Side-chain preferences of a minibinder against a Bacteroidota YopX domain protein

The site on this YopX protein domain-containing protein from Bacteroidota posed a mixed chemical problem. Its loops and strands carried many carboxylates, which are costly to remove from water, interspersed with methionine, isoleucine and aromatic side chains. An 88-residue helical minibinder had to accommodate both kinds of surface.

Target sequence: MKDKVMYNTMQEHWHQSELVGIDAIVFSDGSMKLIDISANENQEIKNTFGKEYHFSISGTTSLNEIIEKYDNDIWSVCQINDQITIDNLYNFVCGEGEMGNEGFIAKLDIDGKIVWSLYSTTSNPFCKLEYSNGRLRAVSTSNFAVIIDAYGDGITIDNYL

Starting binder sequence: GERERRRLYNALAGDHSRFAGFVALNKEFMSEYSRSQLHKVYQKIKRAGREKASPEVVRELRREFDALAAAIKAEVAAGKEEKRRRDQ

Computed backbone of the complex, before any changes:
Amino acid sequence: MKDKVMYNTMQEHWHQSELVGIDAIVFSDGSMKLIDISANENQEIKNTFGKEYHFSISGTTSLNEIIEKYDNDIWSVCQINDQITIDNLYNFVCGEGEMGNEGFIAKLDIDGKIVWSLYSTTSNPFCKLEYSNGRLRAVSTSNFAVIIDAYGDGITIDNYL
Amino acid sequence: GERERRRLYNALAGDHSRFAGFVALNKEFMSEYSRSQLHKVYQKIKRAGREKASPEVVRELRREFDALAAAIKAEVAAGKEEKRRRDQ
Repeated sequence: MKDKVMYNTMQEHWHQSELVGIDAIVFSDGSMKLIDISANENQEIKNTFGKEYHFSISGTTSLNEIIEKYDNDIWSVCQINDQITIDNLYNFVCGEGEMGNEGFIAKLDIDGKIVWSLYSTTSNPFCKLEYSNGRLRAVSTSNFAVIIDAYGDGITIDNYL
Repeated sequence: GERERRRLYNALAGDHSRFAGFVALNKEFMSEYSRSQLHKVYQKIKRAGREKASPEVVRELRREFDALAAAIKAEVAAGKEEKRRRDQ
């Protein structure tokens, strides 16, 4: 029942407005994908102020391993900036962390429990959610967007808003 | 006072934010030890903000961050130089 323990741990922190505050996607079963949102200079992209954003998955781990590695010092206070309800089944929320460079996106079930959360220390806050054609679009204050399949696992970045 | 604390903290937090961008582009040249140490300093900075840590505590964190950032930059530079030599 380790998955139940990790599930409960995530929900207890979410109830306190806290998420795992490292560059990762954390799933409710405690599995994790380590991510990077990076930006290269590209002066041709005006809306992002000369930045070209990229998304990659750099590895996998588990919530239990990360808790052990850092003696549970992994939780960050967060603030919701936007919310959207999809198909009367799920809520998506987005927002910011404790520092101005941080953003998060999370999927919640109808009971408000975390299904997964994405946290980034380099995205800046996410300020707007849009949904169409099964895809969620989370807009950063840096004017790029993260595009997420609502029912799948595809993630891409749009630099041209 | 409070103005001095805010000024010191905001400068530190800002420099850390810029460094996070550097790290995102250069992770392949960083050891796991460096990545772990950076996470620990990052959490200390967040905690200092939440607790409105004194100017003295913030100055200590600044020294710790500056030393770690310098070590990481040196590590990245060495890794890039080794790759450049190997690719020649």

All structures and binding effects described here came from computation, not measurement. Each variant was made from the running best, initially the starting binder, and compared with it.

The Gln43→Glu mutation altered a residue in the binder's second helix that hydrogen-bonded to the side chain and backbone of target Asp73. Once it was introduced, the predicted interaction weakened greatly. Glu43 still lay against Asp73, so replacing a hydrogen-bond donor with a like charge probably turned attraction into repulsion.

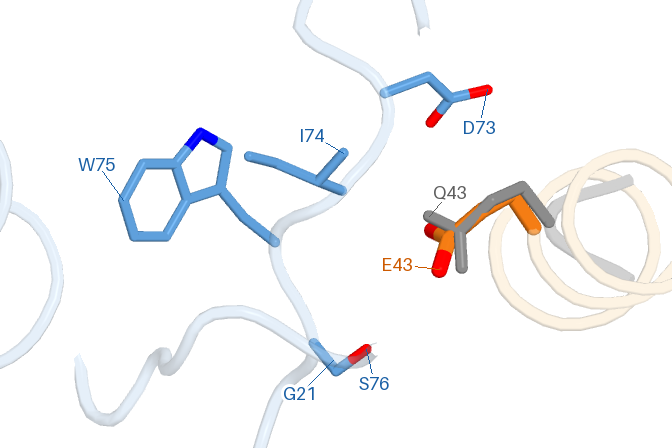
Gln43→Glu beside target Asp73, Trp75 and Ser76, with the old side chain in gray, the new one in orange and target residues in blue. Only one of the repeated predictions is pictured each time, with dashes for its possible hydrogen bonds; a bond that most other predictions lack is treated as absent in the text.

The Ala13→Ile/His39→Arg variant changed an alanine that grazed target Met99 and a histidine that contacted target Tyr70 and Ile74 and hydrogen-bonded to the Asp73 backbone. With both in the sequence, predicted affinity was much lower. Ile13 rested against Met99, while Arg39 reached target Ile22 and bonded to Tyr70, but lost the backbone bond and approached target Lys69. That loss and the nearby positive charge may have been responsible, although neither mutation was tested alone.

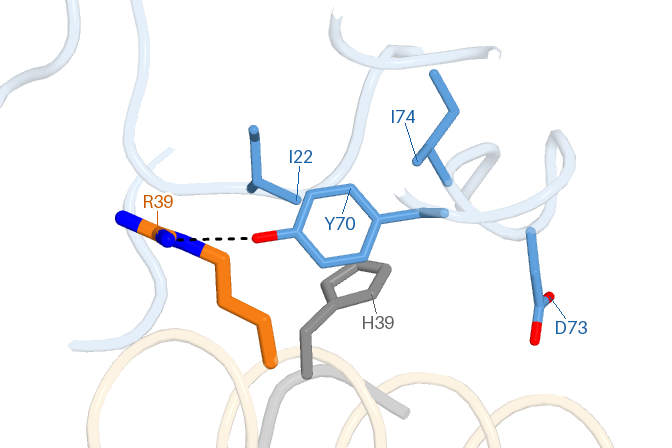
His39→Arg with target Ile22, Tyr70, Asp73 and Ile74.

In the binder's first helix, Ala20→Met replaced a residue that scarcely reached target Asn101, Thr121 and Thr122. It seemed to help modelled binding and was carried forward in the new running best. Met20 lay against Asn101 and Thr121, and binder Ala24 gained a backbone-to-backbone hydrogen bond with target Ala39. The longer, flexible side chain probably filled space that alanine had left open.

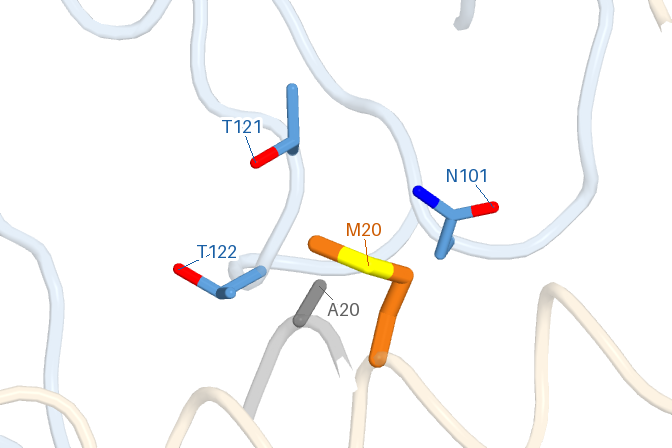
Ala20→Met with target Asn101, Thr121 and Thr122.

Further along that helix, Val23→Asn changed a residue in marginal contact with target Thr122. This binder was predicted to be a weaker hit than the running best. Asn23 made no persistent target contact, and binder Ile45 lost touch with target Met99. The local contacts explained little, though asparagine's low helix propensity may have contributed.

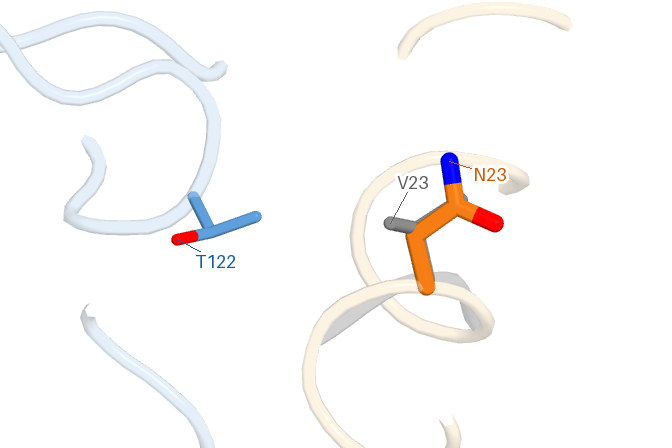
Val23→Asn with target Thr122.

Glu32→Asp shortened a second-helix side chain that formed a salt bridge with target Lys69. After this mutation, the computed interaction persisted essentially unaltered. Asp32 no longer engaged the target, suggesting that the bridge contributed little, as is common for ion pairs exposed to water.

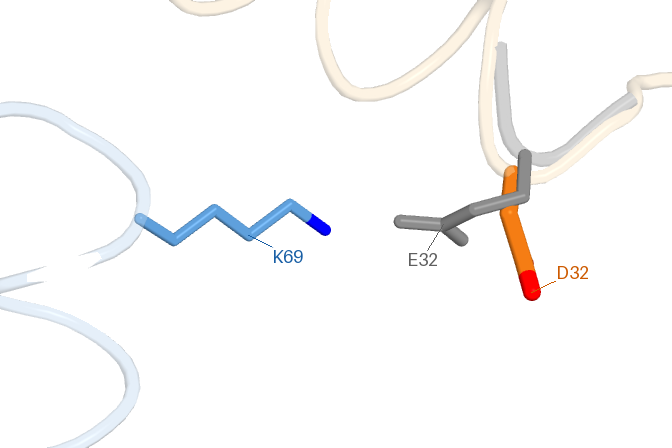
Glu32→Asp with target Lys69.

Ala13→Met/Gln43→Lys replaced an alanine that now contacted target Met99 and a glutamine that bonded to target Asp73 and the backbones of Asp73 and Trp75. With this pair present, expected affinity was lower. Met13 kept the Met99 contact, and Lys43 kept the Trp75 bond and touched target Ile74, but the hydrogen bonds to Asp73 disappeared, as did those from binder Ser17 and Tyr42 to target Asn101. These losses plausibly mattered, but the effect could not be assigned to either mutation.

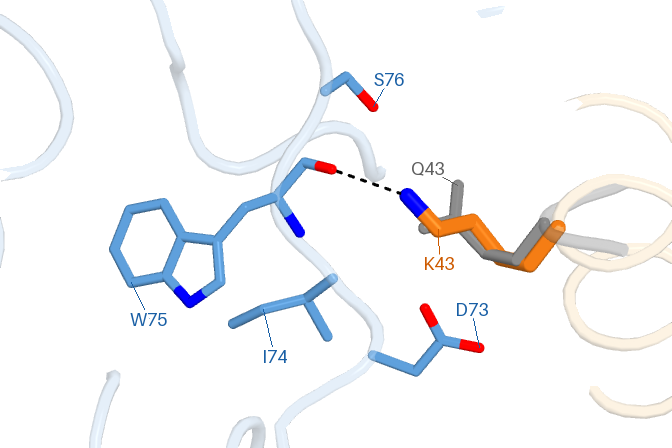
Gln43→Lys with target Asp73, Ile74, Trp75 and Ser76.

Gln43→Arg exchanged the same glutamine, with its bonds to target Asp73 and Trp75, on its own. The mutation appeared to hurt predicted binding. Arg43 retained the backbone bonds, formed a salt bridge with Asp73 and bonded to target Ser76, yet binder Tyr42, Ile45 and Arg50 each lost a contact. The bulkier side chain may have disturbed its neighbors more than the charge pairing could repay.

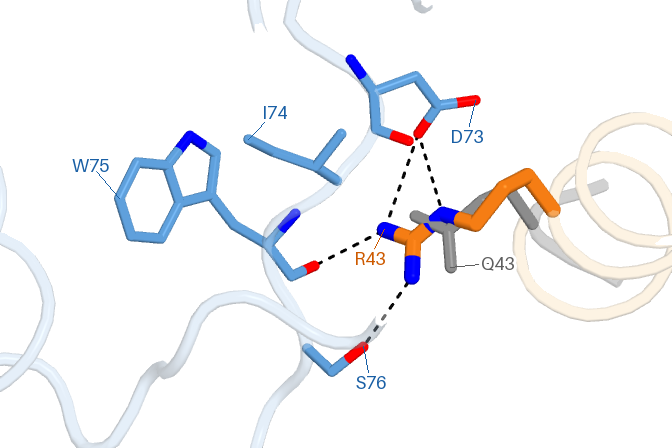
Gln43→Arg with target Asp73, Ile74, Trp75 and Ser76.

Ser17→Asn changed a first-helix residue that hydrogen-bonded to target Asn101. The resulting binder was modelled as a hit comparable to the running best, which was retained. Asn17 only brushed target Gly100 and Asn101, so the serine's hydrogen bond was probably dispensable.

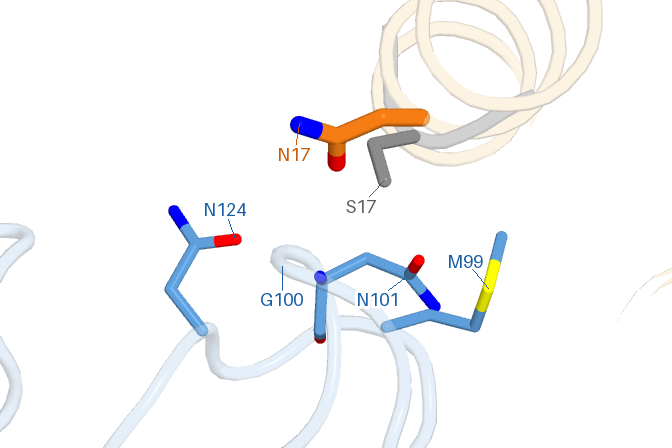
Ser17→Asn with target Met99, Gly100 and Asn101.

Arg35→Asn/His39→Trp replaced an arginine paired with target Asp36 and the histidine that met target Ile22, Tyr70 and the Asp73 backbone. Once these were introduced, the modelled interaction weakened sharply. Asn35 had no lasting partner. Trp39 spread across target Gly21, Ile22, Tyr70 and Ile74 without the backbone bond, and binder Gln43 lost its bond to target Trp75. The large indole may have fitted poorly among these polar groups, though its effect was not isolated.

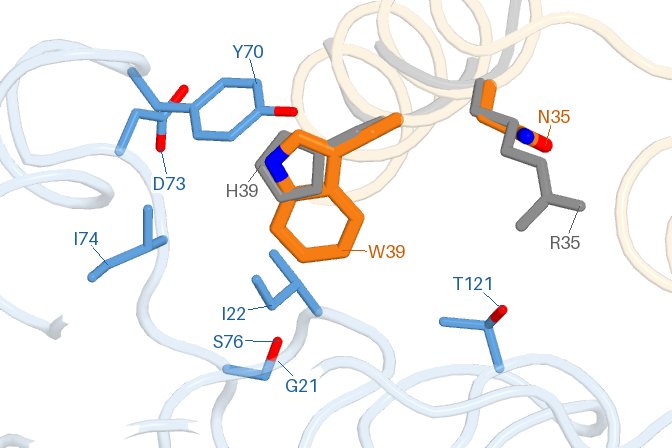
Arg35→Asn/His39→Trp with target Gly21, Ile22, Tyr70, Asp73 and Ile74.

Tyr9→Gln/Ala24→Ser altered a tyrosine that skimmed target Met99 and an alanine that touched target Thr122 and bonded through its backbone to target Ala39. With both in place, computed affinity was lower. Gln9 made no stable contact, Ser24 preserved the alanine's interactions, and binder Lys27 lost its close fit against Thr122. These small changes did not clearly explain the result.

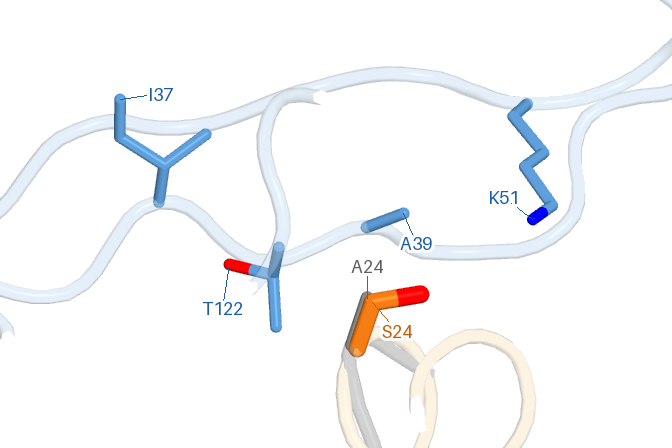
Ala24→Ser with target Ile37, Ala39, Lys51 and Thr122.

Arg50→His replaced a second-helix residue that lay along target Glu98 and formed a salt bridge with it. The mutation seemed to hurt predicted binding severely. No reliable bound arrangement emerged, so new contacts could not be assigned. Histidine, shorter and mostly neutral, probably could not sustain the pairing with Glu98.

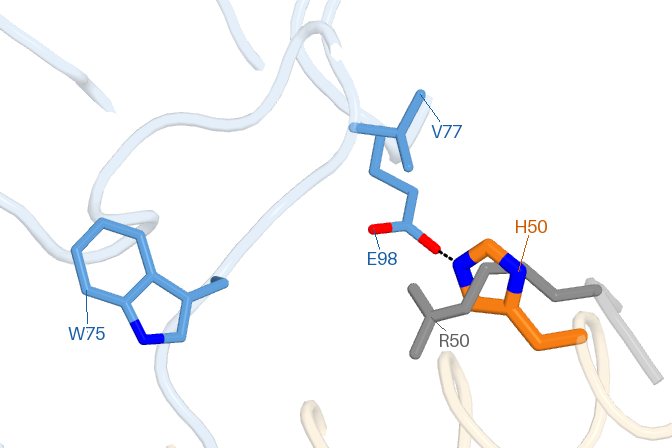
Arg50→His with target Trp75, Val77 and Glu98.

Ser17→Phe/Lys46→Ala changed the serine beside target Asn101 and a lysine that bonded to target Ser76, contacted Glu98 and Met99, and paired with Glu102. This binder was predicted to be a far weaker hit than the running best. Its placement on the target was too uncertain to interpret. Loss of the lysine's network, crowding by phenylalanine, or both could have been the cause.

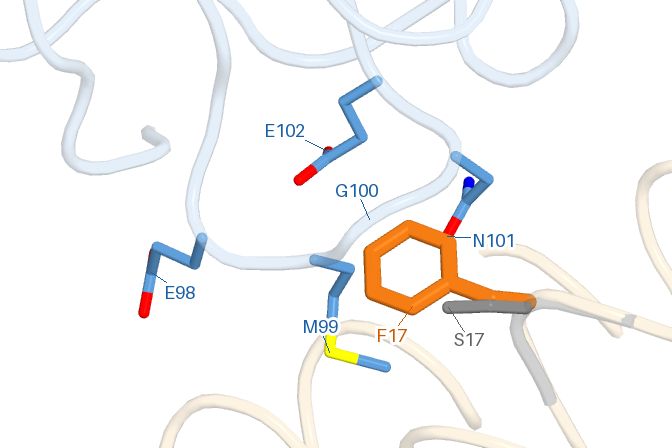
Ser17→Phe, with the variant superimposed on the earlier design's pose, near target Met99, Gly100 and Asn101.

Arg35→Gly/Arg47→His replaced arginines that formed salt bridges with target Asp36 and Asp73, respectively. The predicted interaction remained about the same, and the pair was not carried forward. Gly35 made no steady contact, whereas His47 hydrogen-bonded to Asp73 and binder Arg50 gained a bond to the target Trp75 backbone. Neither bridge appeared essential, which pointed to Trp39 as the likelier liability in Arg35→Asn/His39→Trp.

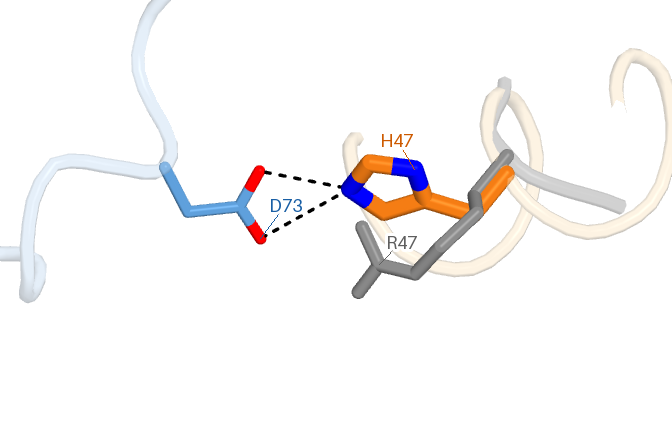
Arg47→His with target Asp73.

Val23→Ile/Ile45→Val lengthened a side chain at the fringe of target Thr122 and shortened one resting on target Met99. With both in the sequence, expected affinity was essentially unchanged, and the running best stood. Each new residue kept its predecessor's contact, suggesting that these positions tolerated small changes in aliphatic size.

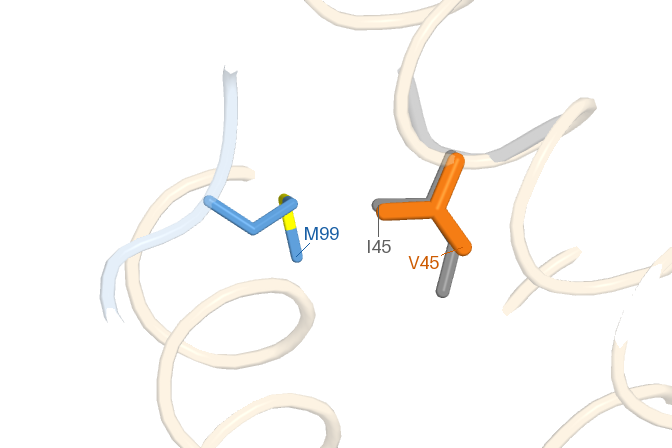
Ile45→Val with target Met99.

Lys27→Leu/Tyr42→Thr replaced a lysine that paired with target Asp23 and Asp36 and bonded to Thr122, and a tyrosine that contacted target Met99 and Thr121 and bonded to Asn101 and Glu102. This binder was predicted to be a stronger hit and became the running best. Leu27 lay against target Asp36 and Ser38, Thr42 only grazed Met99 and Glu102, and binder Arg35 gained a salt bridge with Asp23. With so much polar contact lost, the interface did not readily explain the gain. Leucine's high helix propensity or a lower cost of shedding water may have helped, but neither mutation could be credited alone.

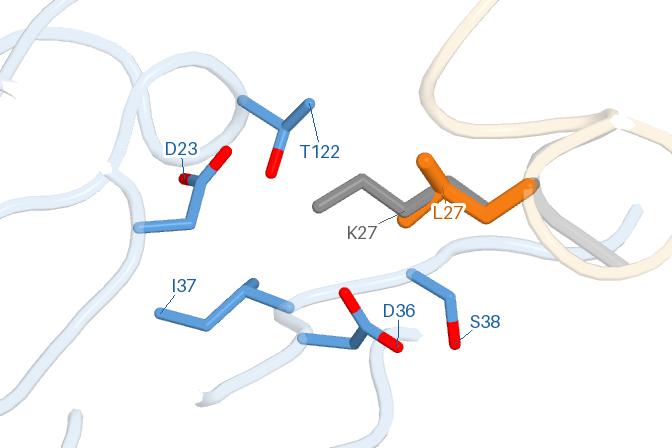
Lys27→Leu with target Asp23, Asp36, Ser38 and Thr122.

The best design overall carried Ala20→Met/Lys27→Leu/Tyr42→Thr. It was predicted to bind far better than the starting binder, and its interface was modelled with confidence.

Final binder sequence: GERERRRLYNALAGDHSRFMGFVALNLEFMSEYSRSQLHKVTQKIKRAGREKASPEVVRELRREFDALAAAIKAEVAAGKEEKRRRDQ

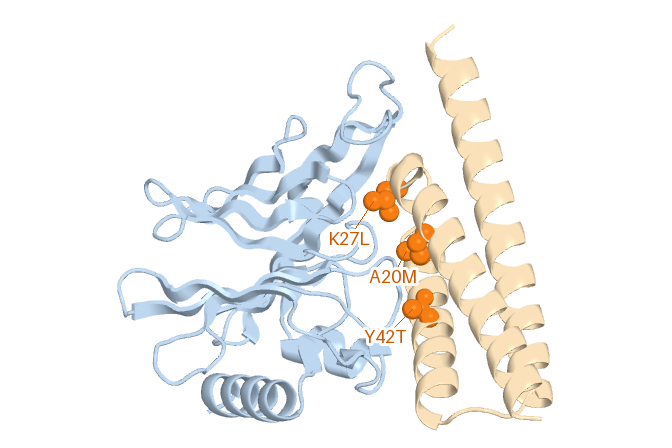
The final complex, with the target in pale blue, the binder in pale orange and the side chains of Ala20→Met/Lys27→Leu/Tyr42→Thr as orange spheres.

Taken together, the predictions favored a second helix with precisely fitted polar groups: histidine at binder position 39 against target Tyr70 and the Asp73 backbone, a neutral amide at 43 beside target Asp73 and Trp75, and arginine at 50 against target Glu98. Lysine at 46, paired with target Glu102, probably belonged to this core, although the evidence for 39 and 46 came only from double mutations. On the first helix, they favored methionine at 20 against target Asn101 and Thr121, and leucine at 27 when accompanied by threonine at 42 on the second.

The salt bridges from binder positions 32, 35 and 47 appeared replaceable, and conservative changes at 17, 23 and 45 were tolerated. The predictions disfavored either charge at 43, especially a negative one, asparagine at 23, histidine at 50, the Gln9 and Ser24 pair, and variants that enlarged 39 or truncated 46. On this acidic surface, they favored positive charge at particular positions and side chains of suitable size over simply adding contacts.